# Designing a minibinder for a helix and its flanking loops on an SRPBCC protein

Covering a hydrophobic surface poses a problem of fit. Nonpolar side chains gain from being hidden from water, but they must match the shape beneath them, and any polar group buried with them needs a partner. The site considered here, on an SRPBCC family protein from Actinomycetota, combined a largely nonpolar helix with neighbouring loops containing proline.

The target sequence was: MAVQRIDVRVRSTAAPAAVYALVRSGPSWPVWSPISSFELESEGEQGQESLGAIRVFRTKQPIGSVVSRERVVELVPDRRLGYTLLSGLPIRDYRATIDLAPTAAGTEIHWYSSFRPRFPGTGWLYRLVLGAFIRRCALGLAEHANQR

The starting binder, 67 residues long, was: DDFEDVDMDLAAAALNKAVEYYEKNPKKIAFLEATFDPDKKELTFEFKDKKGKVVHTMRFDLSADDQ

In silico complex, binder last:
Amino acid sequence: MAVQRIDVRVRSTAAPAAVYALVRSGPSWPVWSPISSFELESEGEQGQESLGAIRVFRTKQPIGSVVSRERVVELVPDRRLGYTLLSGLPIRDYRATIDLAPTAAGTEIHWYSSFRPRFPGTGWLYRLVLGAFIRRCALGLAEHANQR
Amino acid sequence: DDFEDVDMDLAAAALNKAVEYYEKNPKKIAFLEATFDPDKKELTFEFKDKKGKVVHTMRFDLSADDQ
């Protein structure tokens, strides 16, 4: 089944370190994103939300909620957080990256991902829905960081 | 392009409903396919058995109220 790709870019006036601190802090995500709650299921190799950590995010919807379990798989201080999806959506091979590039005015947030749909013919719909969700996350992150 | 004026929260809810139906009927359903009519802003799910026969259909109006 065809690979689906999401690619979102937004800008913040905050420095990369400030934006990075927010994306590294799972408890902050409900403050700046549509996510309702956070739980750390498993600590990473160096404790807390370091590499290998399993982060659980709950997002309320009109009917029920989505519970996503994500593993932190890449960290470059102040520049990148990469993660995979372990469960929560009927998709496969989901990998996402949040890149933070310094700009003259602050930071460019580049949030991109790829995945395969579980069901034939549904990939475009998951791309549309998840793309909208990620864009709301990226905009919320940028706006929240701007206030720092 | 054709998704301008589509309510993405409705799309997400529709998708969750379709997956819920699939998960409650795992012996009947082998495939779930989605199509979208941009003129009607209507999302259709077709639930198919192992032979590709449609055994159930769901339709959702995804029109945004502001347009």

Structures and outcomes alike came from computation, not from experiment. Each trial applied its edits to the running best and was compared with it.

## The binder's N-terminal region and the target helix

Predicted affinity for the target after F3Y+D9V, the first trial, was reduced. The binder's loop residue F3 had rested on target W124 and L128, while D9, in its first helix, formed a salt bridge with target R136. Valine could not supply that charge, a possible cause, but the variant had no reliable pose to inspect.

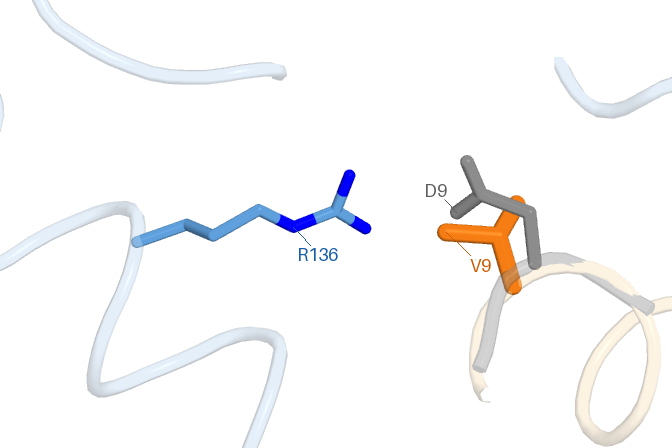
D9V near target R136, with the variant laid onto the earlier pose, the old side chain gray, the new one orange and target residues blue. These views use one predicted model apiece and draw its polar contacts as dashes; the text counts only contacts that most of the models share.

Engineered into the running best, F3T+D9S+A11E loosened predicted binding greatly, and its placement was again uncertain. It removed both the aromatic ring and the salt bridge, and put a carboxylate where binder A11 had grazed target V129. Any of these could have been costly.

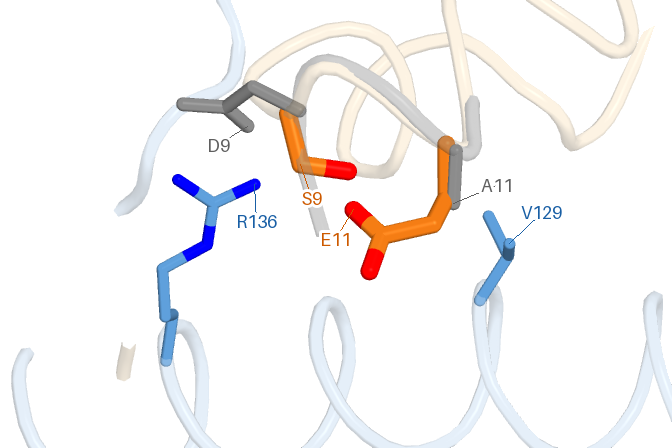
D9S+A11E near target V129 and R136, with the variant laid onto the earlier pose.

What F3Y+E33T did to modelled binding was leave it essentially as it was. Tyrosine kept the contacts with target W124 and L128, and threonine, in the binder's first strand, only brushed target P120 and T122, as glutamate had. This tolerance of tyrosine pointed to D9V as the likelier liability in the first trial.

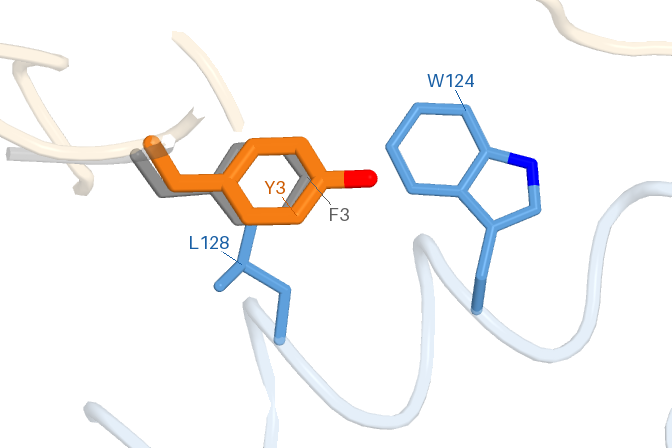
F3Y beside target W124 and L128.

A11M+L43F was expected to strengthen the complex, and became the running best. Methionine reached from the binder's helix to target L125, L128 and V129, plausibly filling space that alanine had left empty. In the second strand, phenylalanine kept leucine's contact with target L125 but lost W124. Other contacts shifted too, with binder V19 gaining target Y126 and binder E23 gaining target F119, and neither edit could be credited alone.

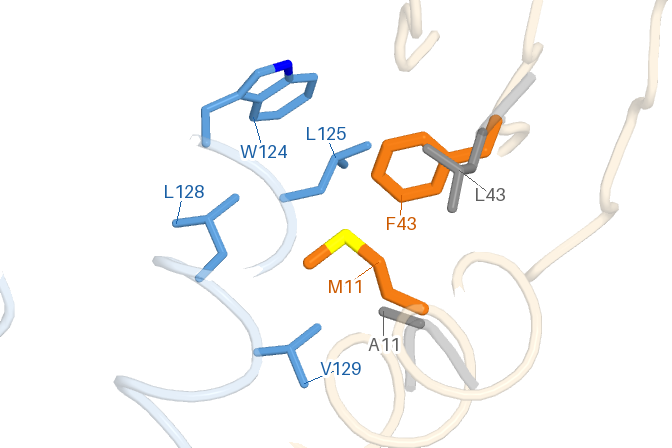
L43F+A11M against target W124, L125, L128 and V129.

## The binder's helix and strands over the target's loops

Carrying V19P+E23T+F31L, the binder was predicted to attach far less firmly. Its V19 had met target P90, F119 and Y126, E23 had met F119, and F31 had covered P120. No dependable pose emerged, although proline, lacking an amide hydrogen, may have disrupted the helix that presented much of the interface.

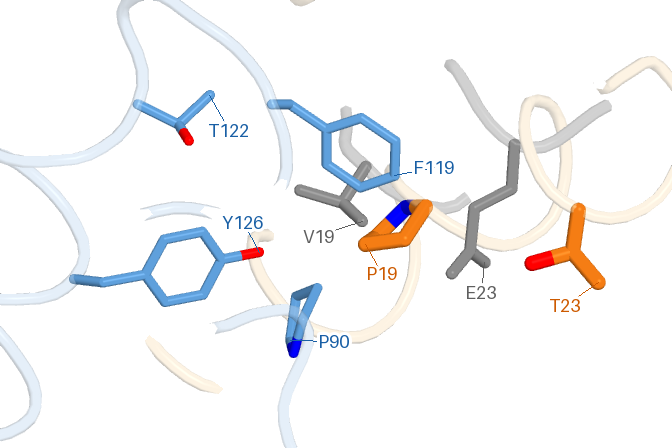
V19P+E23T near target P90, F119, T122 and Y126.

Under the L15A+E23D variant, the computed interaction was strongly disfavoured. Binder L15 had spanned target L125 and Y126, whereas alanine reached only Y126. Aspartate exchanged the contact with target F119 for a salt bridge to R118, and binder L32 lost its backbone hydrogen bond to target P120. The new ion pair apparently could not offset the lost packing.

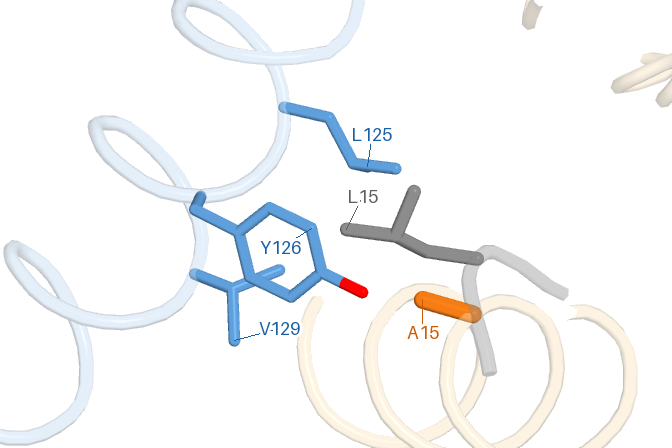
L15A beside target L125, Y126 and V129.

Predicted affinity after A13M+A34V+F45M fell sharply, with no trustworthy pose. Binder A13 had lacked a steady contact, but on the strands A34 lay against target W124 and L125, and F45 against L125. Branched valine may have crowded a close approach, or methionine may have been a poor substitute for the ring.

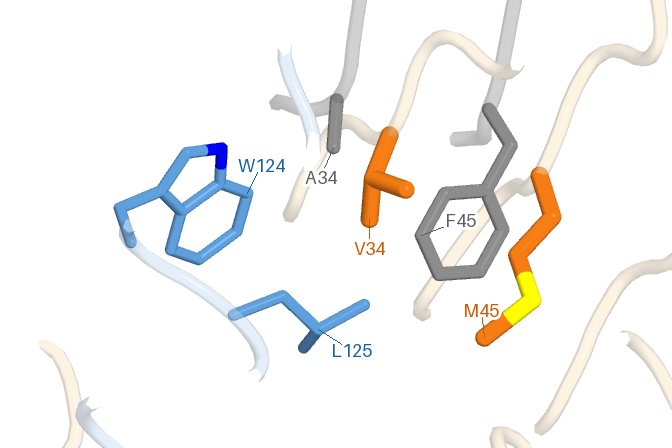
A34V+F45M near target W124 and L125.

Introduced into the running best, V19I+Y22W+F43I tightened predicted binding greatly and was carried forward, together with A11M. Tryptophan extended the helix's coverage from target F119 to P120, consistent with a broad ring suiting that nonpolar loop. Isoleucine at binder position 19 held target P90 and F119 but gave up Y126, while I43 only skimmed target L125. Binder M8 also gained target V129, and A13 gained I63. The improvement belonged to the three edits jointly.

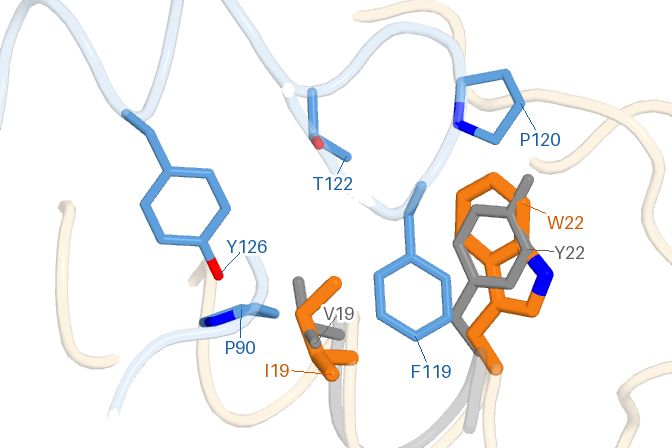
V19I+Y22W against target P90, F119, P120, T122 and Y126.

What K17M+W22Y+L32T did to modelled binding was weaken it severely. Binder K17 had leaned on target I63, W22 on F119 and P120, and L32 on T122. All three anchors changed at once and the resulting pose was uncertain, so the smaller ring was only one suspect.

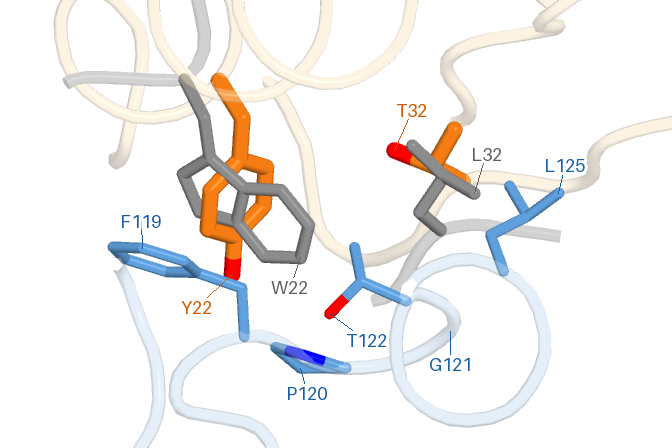
L32T+W22Y near target F119, P120, G121, T122 and L125.

## The binder's contacts along both sides of the target helix

F3Y+A13L+A34G was expected to leave the complex about as stable as before. Tyrosine retained target L128 but not W124, and leucine took the contact at binder position 13 from target I63 to Q61. Glycine only grazed target W124, where alanine had met both W124 and L125. A smaller residue thus seemed acceptable at this strand position.

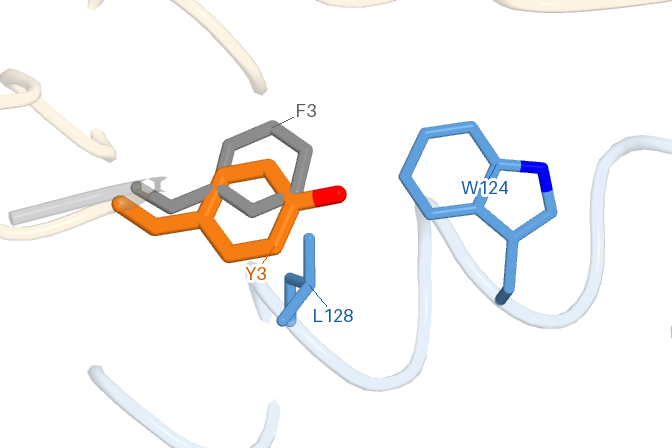
F3Y near target W124 and L128.

With I19H+I43L, the binder was predicted to hold the target much less firmly. Histidine still met target P90 and F119, and leucine remained marginal at L125, but binder M11, A13 and E23 lost contacts with target L125, I63 and F119, respectively. A polar ring in nonpolar surroundings seemed the likelier cause, as position 43 contributed little directly.

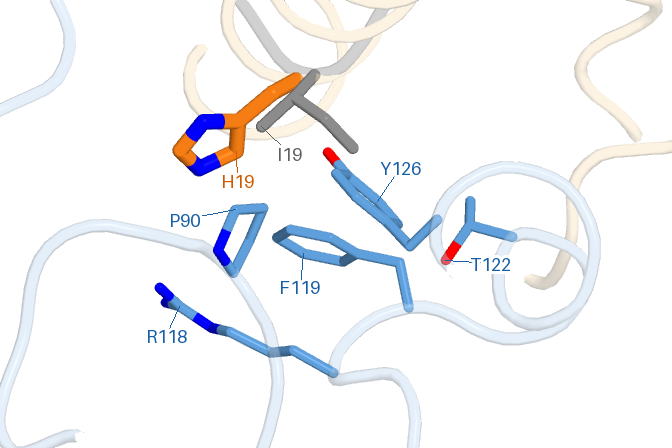
I19H among target P90, R118, F119, T122 and Y126.

In the M8A+L15A+N16L variant, the computed interaction was heavily disfavoured, and no pose could be assigned with confidence. Binder M8 had covered target L128, V129 and A132, and L15 had covered L125 and Y126, whereas N16 had no stable partner. The two alanines probably removed much of the surface that gripped the target helix.

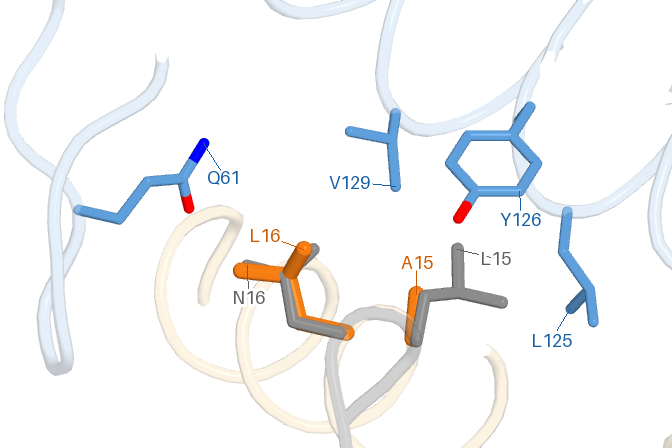
L15A+N16L near target Q61, L125, Y126 and V129, with the variant laid onto the earlier pose.

Predicted affinity after M8V+I19D+I29V was greatly reduced. The shorter valine at binder position 8 kept only target A132, and aspartate placed a charge against target P90 and F119, where shedding its water would presumably be expensive. Loop position 29 stayed away from the target. A new hydrogen bond from binder N16 to target Q61 did not compensate.

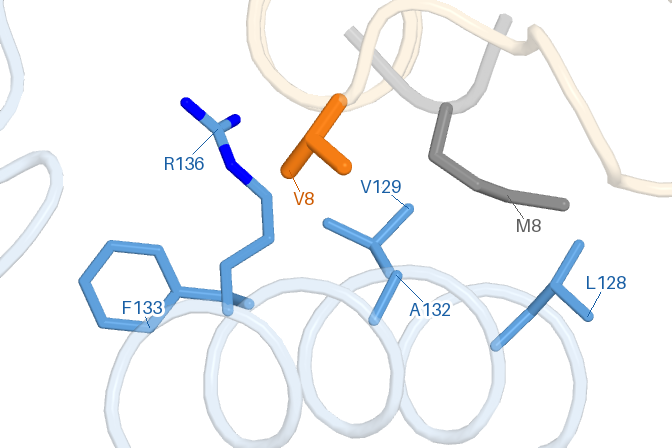
M8V beside target L128, V129, A132, F133 and R136.

## The edge of the binder's sheet and the rim of the site

Built into the running best, A12Q+A13I+L32M preserved predicted binding. On the binder's helix, glutamine kept target V129 and added a hydrogen bond to Q61, while isoleucine met P62 instead of I63. Methionine retained both the backbone hydrogen bond to target P120 and the contact with T122. With no clear gain, the edits were not retained.

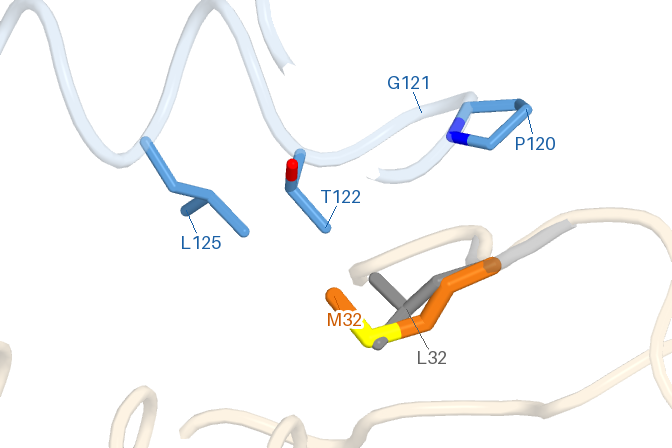
L32M beside target P120, G121, T122 and L125.

The effect of N16L+E20K on modelled binding was negligible. Neither helix position had made steady contact; afterwards leucine just reached target I63 and lysine still had no partner, although binder L32 slipped off target T122. This suggested that the alanines, rather than N16L, had been the difficulty in M8A+L15A+N16L.

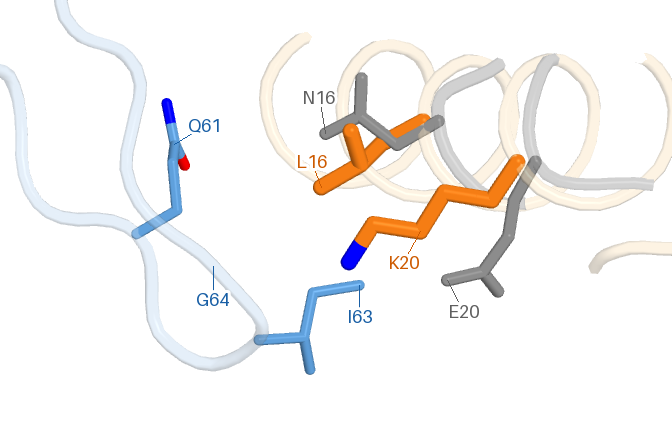
N16L+E20K near target Q61, I63 and G64.

F3Y+L32Y was expected to weaken the complex considerably. Binder Y3 kept target W124 and L128. Y32 met target G121, T122 and L125, forming a hydrogen bond to the backbone of G121 in place of the one to P120, while binder A13, F31 and A34 lost target I63, P120 and W124, respectively. Since F3Y had been tolerated in other trials, Y32 had probably unsettled the strand.

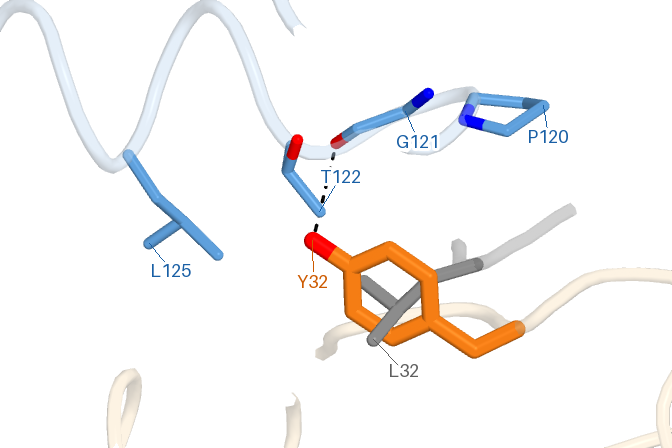
L32Y against target P120, G121, T122 and L125.

Bearing A12L+A30R+L32F, the binder was predicted to attach with about equal firmness. Leucine added target Q61 to the contact with V129, and arginine lost alanine's faint contact with target P120. Phenylalanine covered target G121, T122 and L125, as tyrosine had, hinting that the hydroxyl rather than the ring had been troublesome. The backbone bond to P120 and the salt bridge from binder D9 both disappeared, so neither seemed indispensable here.

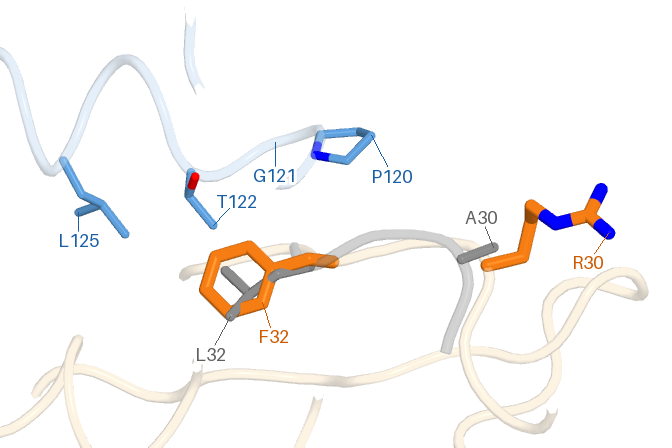
L32F+A30R near target P120, G121, T122 and L125.

Under the I19Q+W22Y variant, the computed interaction was disfavoured. Glutamine kept target P90 but lost F119, and tyrosine kept F119 but lost P120. Binder I29 and L32 picked up target F119, yet apparently could not replace the helix's coverage of the loop.

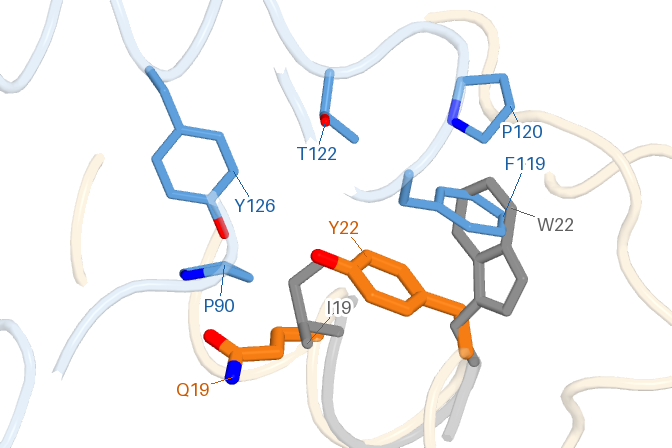
I19Q+W22Y near target P90, F119, P120, T122 and Y126.

## The interface as a whole

The best design overall carried A11M+V19I+Y22W+L43I, with position 43 having passed through phenylalanine. Its interface was modelled with confidence, and it was predicted to bind far better than the start.

Its sequence was: DDFEDVDMDLMAAALNKAIEYWEKNPKKIAFLEATFDPDKKEITFEFKDKKGKVVHTMRFDLSADDQ

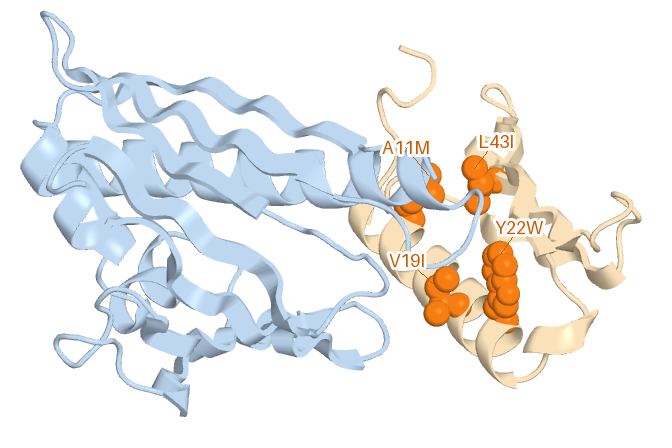
The final complex, with the target pale blue, the binder pale orange and side chains that differ from the start as orange spheres.

Because the edits came in groups, preferences at single positions remained inferences. The predictions favoured long nonpolar side chains at binder positions 8, 11 and 15, covering target L125, Y126, L128, V129 and A132. They favoured a branched aliphatic residue at binder position 19 against target P90 and F119, and tryptophan at 22 across F119 and P120. Around this core, they supported an aromatic ring at binder position 3, aspartate at 9 facing target R136, a hydrophobic residue without a hydroxyl at 32 and a small residue at 34.

Binder positions 12, 13, 16 and 20 accepted substitutions, and extra polar bonds brought no evident predicted gain. The changes to avoid, by the same predictions, were shortening M8 or L15, shrinking W22, and placing proline or a polar or charged side chain at position 19.